# Nanobody variants against a Csx3 family protein

The target is a CRISPR-associated protein of the Csx3 family.

Target sequence: MKEDVLFELEEKEKYTILSFRMEKNLVPSALYNLSPPNVNTRKGLILNGRGPIWLYAFLVHFYHPTPFLAVYDPRVGAVVIASHVPEFRPGDVLDIYLGEG

Starting nanobody, numbered sequentially along the chain: AVQLQASGGGFVQPGGSLRLSCAASGFTSGDPTSGWFRQAPGKEREFVSYINVSLDLTYYADSVKGRFTISRDNSKNTVYLQMNSLRAEDTATYYCAKSDRPRSIRHEEGVDYWGQGTQVTVSS

Here is the predicted structure of the unmutated complex.
Amino acid sequence: MKEDVLFELEEKEKYTILSFRMEKNLVPSALYNLSPPNVNTRKGLILNGRGPIWLYAFLVHFYHPTPFLAVYDPRVGAVVIASHVPEFRPGDVLDIYLGEG
Amino acid sequence: AVQLQASGGGFVQPGGSLRLSCAASGFTSGDPTSGWFRQAPGKEREFVSYINVSLDLTYYADSVKGRFTISRDNSKNTVYLQMNSLRAEDTATYYCAKSDRPRSIRHEEGVDYWGQGTQVTVSS
Repeated sequence: MKEDVLFELEEKEKYTILSFRMEKNLVPSALYNLSPPNVNTRKGLILNGRGPIWLYAFLVHFYHPTPFLAVYDPRVGAVVIASHVPEFRPGDVLDIYLGEG
Repeated sequence: AVQLQASGGGFVQPGGSLRLSCAASGFTSGDPTSGWFRQAPGKEREFVSYINVSLDLTYYADSVKGRFTISRDNSKNTVYLQMNSLRAEDTATYYCAKSDRPRSIRHEEGVDYWGQGTQVTVSS
């Protein structure tokens, strides 16, 4: 299987970090064969990586069935995008430092 | 009604230590995010530190890293700020702050509840 996007999971006690990177410029047809890893759906998920806007949109949609989903921006923190639990709301910022992903 | 009682302020010489306490009552959810801000005369209130149990996070302003330690007791009703190696520029009124959610309170917009201040004065 050819891997255009490399994924790495880091399980924390309270949430999962899904990091991704690309060794080459990604083209949209890479989505045809993209198979993001399974995650623990009992924990919130933080996406960390550099990628095109449409890859981020795809991943956010793909991981919709997690309790909350955040996107890491190194200048802001982990920004909650979606939540199925009342503890988190879109726009909440979590101060989790993951570096320059 | 949620009430926050800050205590432990005082007068101390430079290089000294103080321990602030923030006791909370009336809180209906757990203790998601609790922290401290401070305000020196004539200055804007500034963030100091917070602790977030839900995500196992502590966070410190750059000016206090390595000198201040935030912690909580086992009951989760009281949050502490251990202040070591105090400097004159640490002189301020210290305010306890809490959020109903495990979100960041580095900025005041994330704060849901404020306590009364406790004065810390660092002088020779």

All structures and outcomes here are computed predictions, and none has been checked by experiment.

## 1. Arg103Leu

The starting binder, our current lead, has no reliable placement on the target, so the contacts of its residues are unknown. Is Arg103Leu, in its CDR3 loop, predicted to strengthen binding?

Prediction: No, the variant appears to bind more weakly. Trading a positive charge for a hydrophobic side chain leaves the placement unsettled, with no contacts to explain the loss.

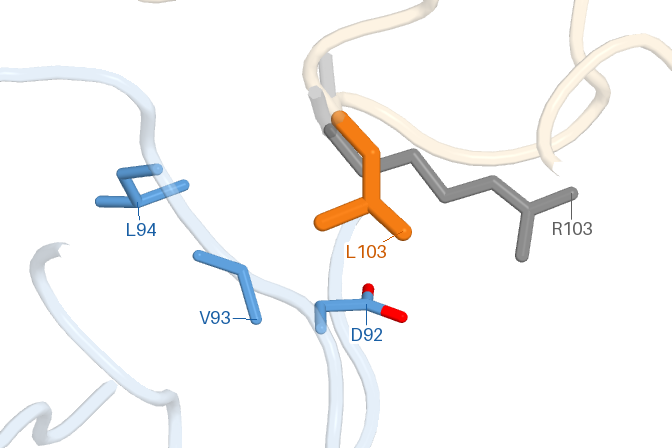
Arg103Leu near target Asp92, Val93 and Leu94, with the old side chain gray, the new one orange and target residues blue. Each close-up shows one of several predicted models, with close polar atoms joined by dashes; the text follows the consensus of the predictions, so the two can differ.

## 2. Arg103Gln/Ser104Arg

This pair moves an arginine one step along CDR3 of the starting binder. In which direction is binding expected to shift?

Prediction: Downward. The position on the target stays uncertain, and the two effects cannot be separated.

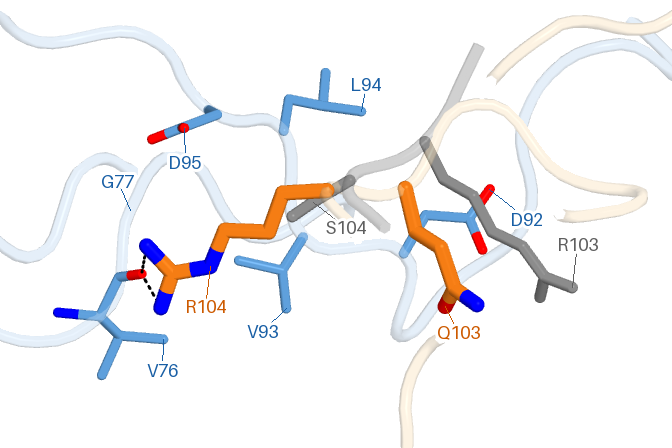
Arg103Gln/Ser104Arg near target Val76, Gly77 and Asp92 through Asp95.

## 3. Leu57Pro/Ser104Arg

Proline restricts the CDR2 backbone, while arginine adds positive charge to CDR3. What does this pair do to modelled binding?

Prediction: It impairs binding. No dependable complex emerges to show why.

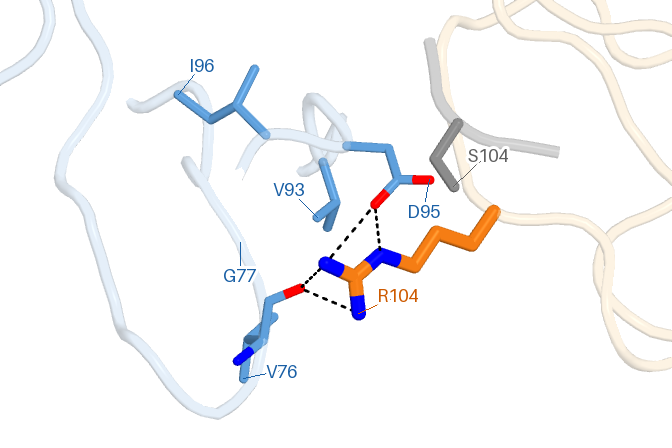
Ser104Arg near target Val76, Val93, Asp95 and Ile96.

## 4. Asp56Ala/Pro102Lys

Here CDR2 loses an acid and a CDR3 proline becomes lysine. Is this variant predicted to bind more strongly?

Prediction: No, it appears weaker. The more positive binder still finds no clear site.

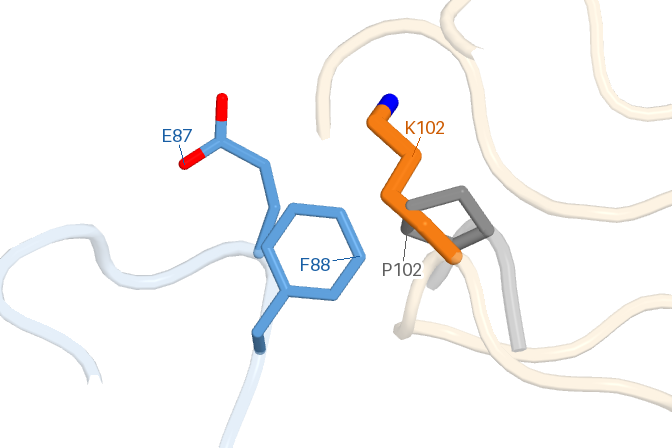
Pro102Lys near target Glu87 and Phe88.

## 5. Tyr59Ser

This change replaces an aromatic CDR2 side chain with a small polar one. Which way does computed binding move?

Prediction: Downward. Losing the ring may remove useful packing surface, though neither design is placed well enough to confirm that.

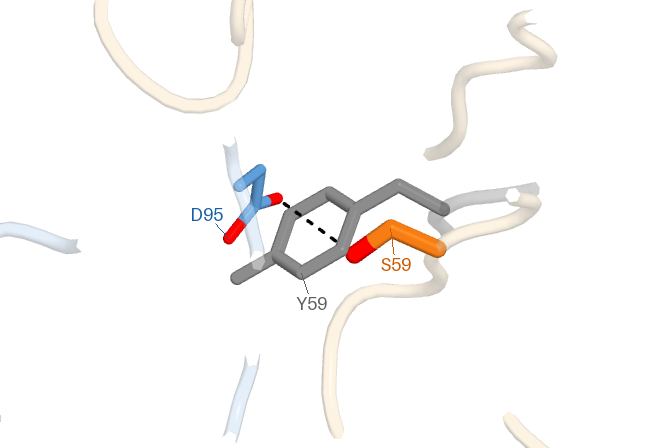
Tyr59Ser near target Asp95.

## 6. Arg101Tyr/Arg106Val

Two CDR3 arginines give way to uncharged residues. What is the expected effect on binding?

Prediction: Binding is impaired. The charges may matter, but there are no trustworthy contacts to judge by.

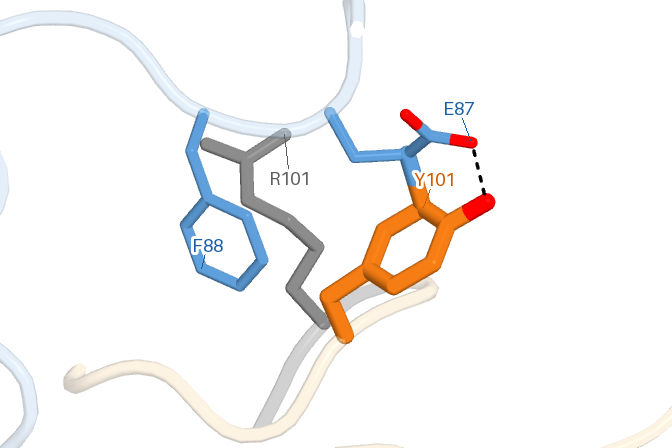
Arg101Tyr near target Glu87 and Phe88, with the old binder laid onto the new pose.

## 7. Ser29Phe/Ser104Arg

Two serines, in CDR1 and CDR3, become bulky residues. Is stronger binding predicted?

Prediction: No, binding appears weaker, and the placement remains unresolved. All three variants with Ser104Arg fall behind, although none tests it alone.

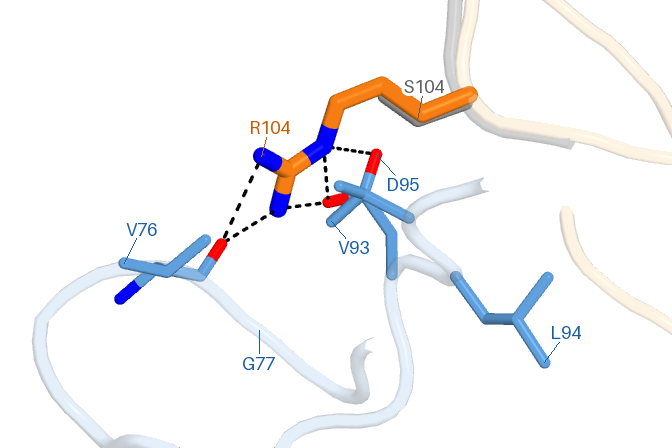
Ser104Arg near target Val76, Val93, Leu94 and Asp95.

## 8. Ser54Ile/Arg103Gly

CDR2 gains a branched hydrophobic residue, and CDR3 swaps arginine for flexible glycine. In which direction does modelled binding go?

Prediction: Binding deteriorates. Without a settled complex, the cause stays open.

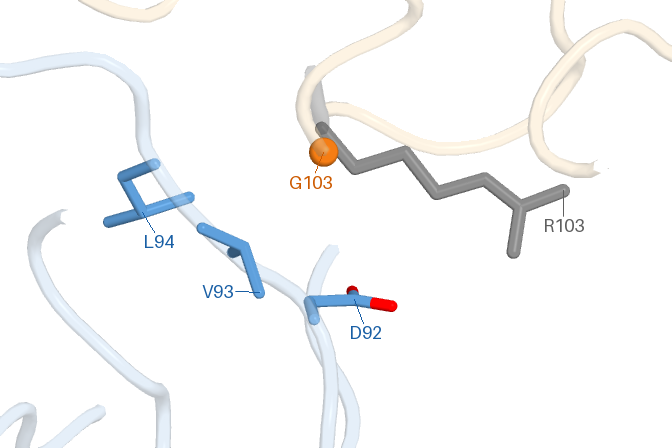
Arg103Gly near target Asp92, Val93 and Leu94.

## 9. Leu55Thr

A CDR2 leucine becomes smaller and more polar. What does this do to computed binding?

Prediction: It weakens binding. Lost hydrophobic surface is a possible reason, but the contacts remain unknown. The starting binder is still the current lead.

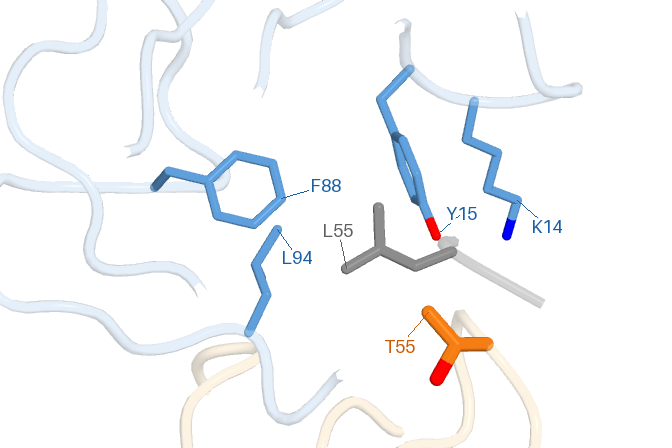
Leu55Thr near target Lys14, Tyr15, Phe88 and Leu94.

## 10. Gly30Ser/Pro32Gly

These changes alter where the CDR1 backbone can bend. Is the variant predicted to bind more strongly?

Prediction: Yes, it appears stronger and becomes the current lead. The binder now takes a defined position, yet neither Ser30 nor Gly32 keeps a steady contact with the target. The benefit may be indirect, through a loop shape that lets other residues settle into place. Neither change can take the credit alone.

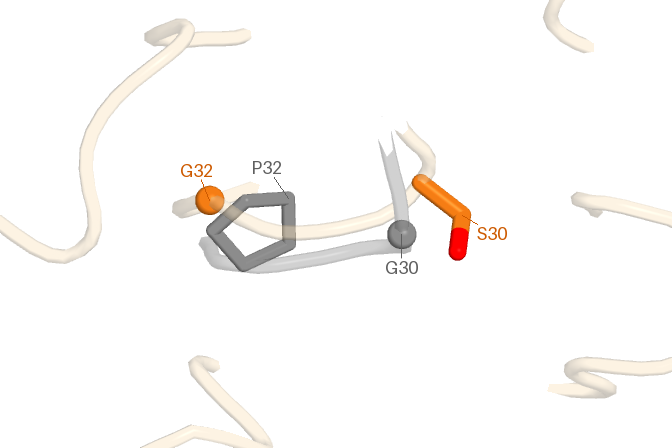
Gly30Ser/Pro32Gly, with no target residue close enough to draw.

## 11. Arg103Asn/Ser104Lys

In the current lead's CDR3, Arg103 rests against target Asp92 and forms a salt bridge with it. Binder Ser104 lies against target Val93, shares a backbone hydrogen bond with it, and also hydrogen-bonds to target Asp95. Which way is binding expected to move with Arg103Asn/Ser104Lys?

Prediction: Sharply downward, and the defined placement is lost. Net charge is unchanged, which suggests that the position of the charge or the fit of these side chains matters.

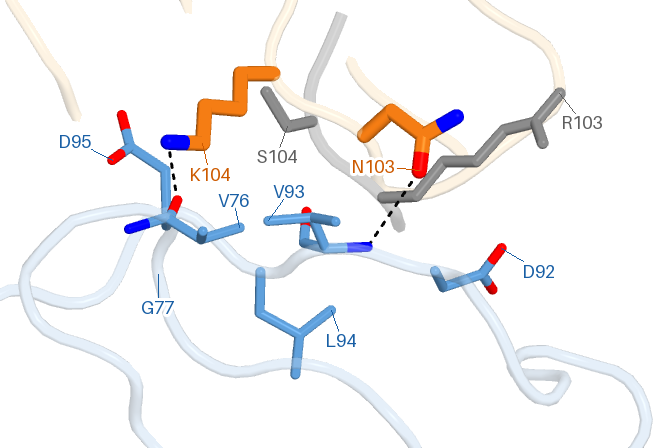
Arg103Asn/Ser104Lys near target Val76, Gly77 and Asp92 through Asp95.

## 12. Asp31Ile/Pro102Tyr

Asp31 in CDR1 sits near target Glu87, another negative charge. Pro102 in CDR3 rests against target Glu87 and Phe88. What does Asp31Ile/Pro102Tyr do to modelled binding?

Prediction: It enhances binding, and both changes enter the current lead. Ile31 has no steady target contact, while Tyr102 keeps proline's partners and adds a backbone-to-backbone hydrogen bond with Glu87. Binder Asp56 is also no longer close to target Glu13.

Less repulsion between acids may help, as may a backbone NH, which proline lacks. The pair does not separate these effects. Pro102Lys also supplies an NH without a gain in variant 4, though with a different partner change and the original CDR1.

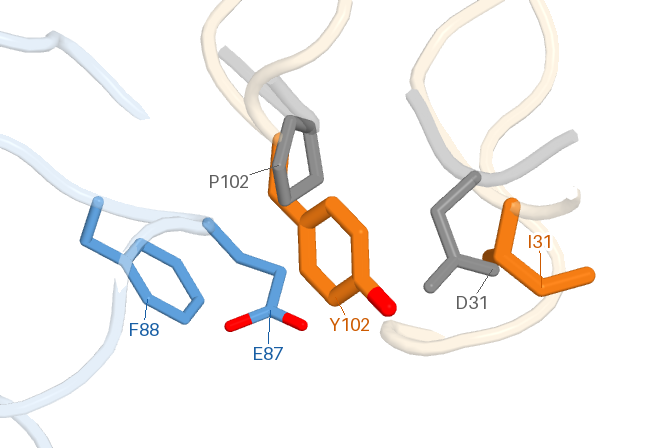
Asp31Ile/Pro102Tyr near target Glu87 and Phe88.

## 13. Tyr50Gln/Arg101Glu

Tyr50 in CDR2 lies against target Asp95 and hydrogen-bonds to it. Arg101 in CDR3 contacts target Glu87, Phe88, Arg89 and Asp92, forming a salt bridge with Asp92 despite the nearby positive charge of Arg89. Is Tyr50Gln/Arg101Glu predicted to bind more strongly?

Prediction: No, it appears far weaker and cannot be placed reliably. Glutamate would turn attraction to Asp92 into repulsion, a likely cause, although losing the tyrosine ring may contribute.

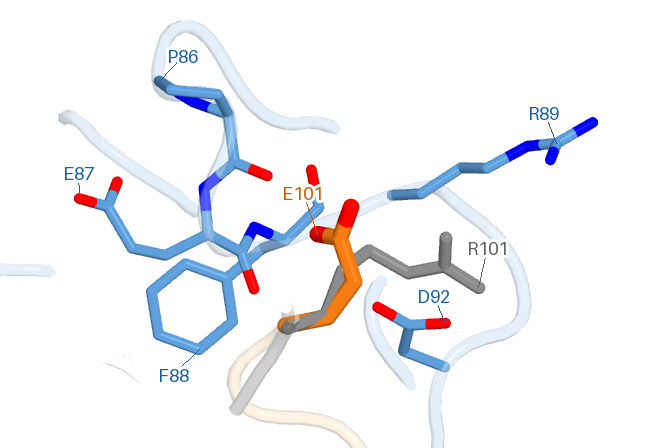
Arg101Glu near target Glu87, Phe88, Arg89 and Asp92, with the variant laid onto the earlier design's pose.

## 14. Arg103Asn

In the current lead, Arg103 of CDR3 touches target Asp92, now without a salt bridge. In which direction does Arg103Asn alone move computed binding?

Prediction: Steeply downward, leaving the binder without a clear position. This single change shows that the modelled interface depends on Arg103. Its length and positive charge probably suit the acidic surroundings better than short, neutral asparagine.

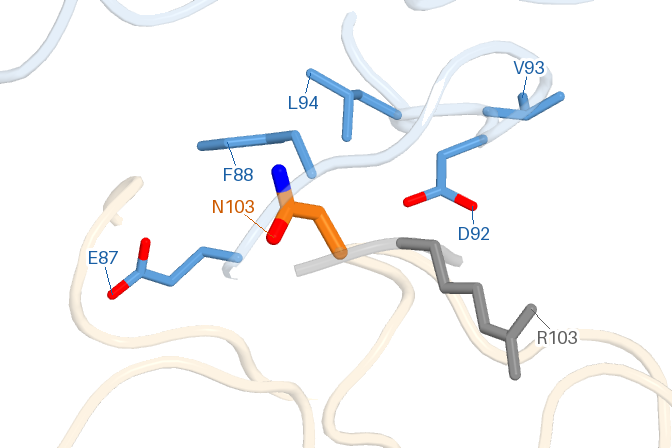
Arg103Asn near target Glu87, Phe88 and Asp92 through Leu94, with the variant laid onto the earlier design's pose.

## 15. Tyr50Leu/Ser54Glu

In CDR2, Tyr50 meets target Asp95 through packing and a hydrogen bond, while Ser54 only grazes target Lys14. What is Tyr50Leu/Ser54Glu expected to do to binding?

Prediction: It greatly impairs binding, and the placement becomes uncertain. Leucine's side chain cannot hydrogen-bond, and glutamate adds negative charge facing a largely acidic site. Either could be responsible.

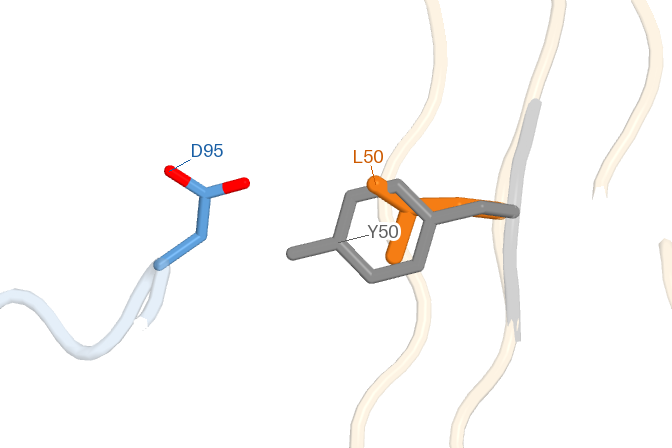
Tyr50Leu near target Asp95, with the variant laid onto the earlier design's pose.

## 16. Tyr102Asn

Tyr102 in CDR3 touches target Glu87 and Phe88 and shares a backbone hydrogen bond with Glu87. Is Tyr102Asn predicted to bind more strongly?

Prediction: Yes, it appears stronger and becomes the current lead. Asn102 keeps all these contacts, so they do not require a ring. Binder Ile31 now rests against target Glu87, although binder Asp56 returns close to the like-charged target Glu13. The smaller side chain may let the loops fit more closely around Glu87.

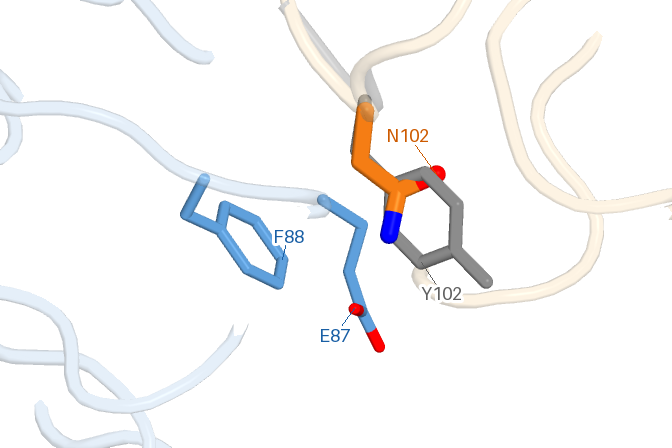
Tyr102Asn near target Glu87 and Phe88.

## 17. Ser54Ala/Arg103Asn

Ser54 in CDR2 brushes target Lys14, and Arg103 in CDR3 lies against target Asp92. Which way does modelled binding shift with Ser54Ala/Arg103Asn?

Prediction: Far downward. Both new residues keep those contacts, but binder Arg101 loses its packing against target Phe88. Given variant 14, Arg103Asn is the likelier cause: merely touching Asp92 seems not to replace what arginine offers.

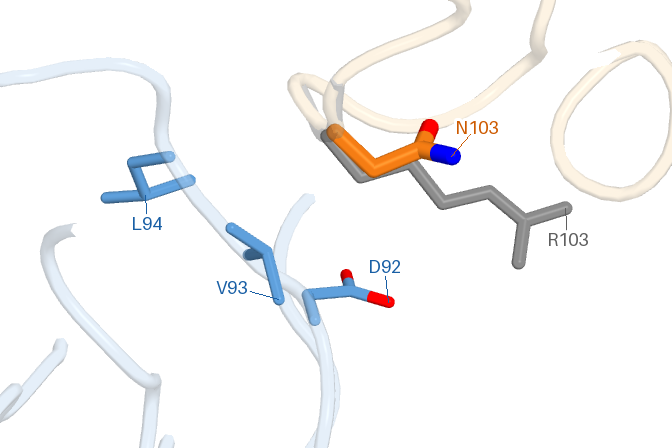
Arg103Asn near target Asp92, Val93 and Leu94.

## 18. Ser104Lys/Gly110Asp

In CDR3, Ser104 pairs backbones with target Val93 and hydrogen-bonds to target Asp95, while Gly110 has no lasting target contact. What does Ser104Lys/Gly110Asp do to computed binding?

Prediction: It severely impairs binding. Lys104 keeps the backbone bond and touches Val93 and Asp95, but loses the hydrogen bond to Asp95. Asp110 makes no steady contact. Binder Arg101 loses its packing with target Phe88, and binder Arg106 loses its packing with Asp95 and its hydrogen bond to target Tyr97.

Lysine may crowd a spot suited to serine, consistent with variant 11, though Asp110 could also disturb the loop.

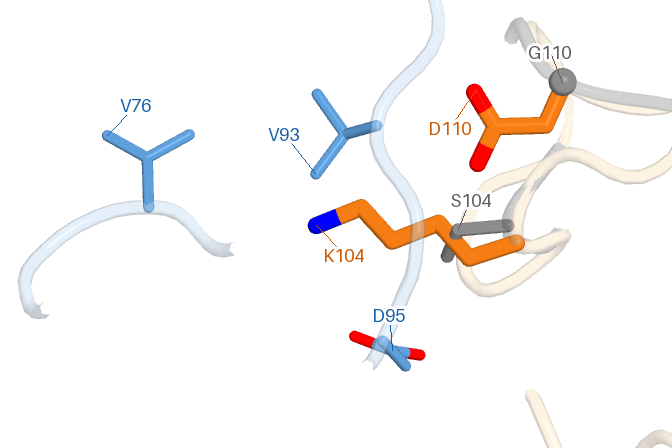
Ser104Lys/Gly110Asp with target Val76, Val93 and Asp95.

## What this target wants from a binder

The best design is variant 16, which carries Gly30Ser/Asp31Ile/Pro32Gly/Pro102Asn relative to the start. It is predicted to bind far better than the starting nanobody, with a confidently modelled interface.

Final sequence: AVQLQASGGGFVQPGGSLRLSCAASGFTSSIGTSGWFRQAPGKEREFVSYINVSLDLTYYADSVKGRFTISRDNSKNTVYLQMNSLRAEDTATYYCAKSDRNRSIRHEEGVDYWGQGTQVTVSS

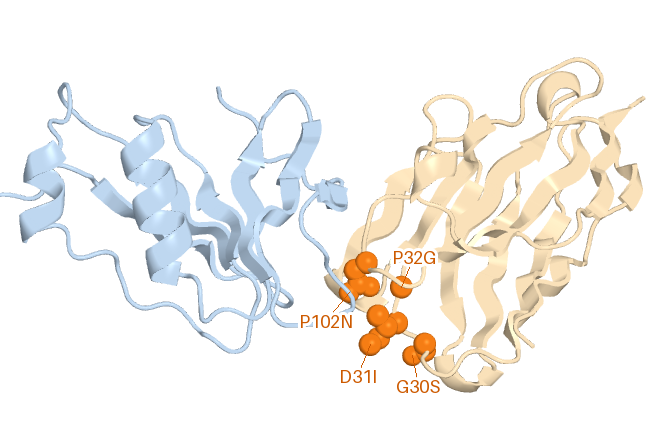
The whole final complex, with the target pale blue, the binder pale orange and side chains that differ from the start as orange spheres.

The predictions favor a CDR3 that follows the target from Glu87 to Tyr97, with arginines beside its acids. Binder Arg101 forms a salt bridge with target Asp92, and Arg103 packs against the same acid. Binder Arg106 forms a salt bridge with target Asp95 and hydrogen-bonds to target Tyr97. Between the arginines, compact polar Asn102 and Ser104 make backbone hydrogen bonds with target Glu87 and Val93.

In CDR2, the favored design keeps aromatic and hydrophobic side chains. Tyr50, Leu57 and Tyr59 gather around target Asp95, with Tyr50 adding a hydrogen bond, while Leu55 meets target Phe88 and Leu94. In CDR1, the predictions favor Ser30 with Gly32, probably for loop shape, and uncharged Ile31 beside target Glu87.

They argue most directly against replacing binder Arg103 or putting small polar residues at 55 and 59. Paired changes also caution against an acid at 101, a long basic side chain at 104 and the loss of Tyr50. On this acidic surface, positive charge appears to help only where the side chain also fits.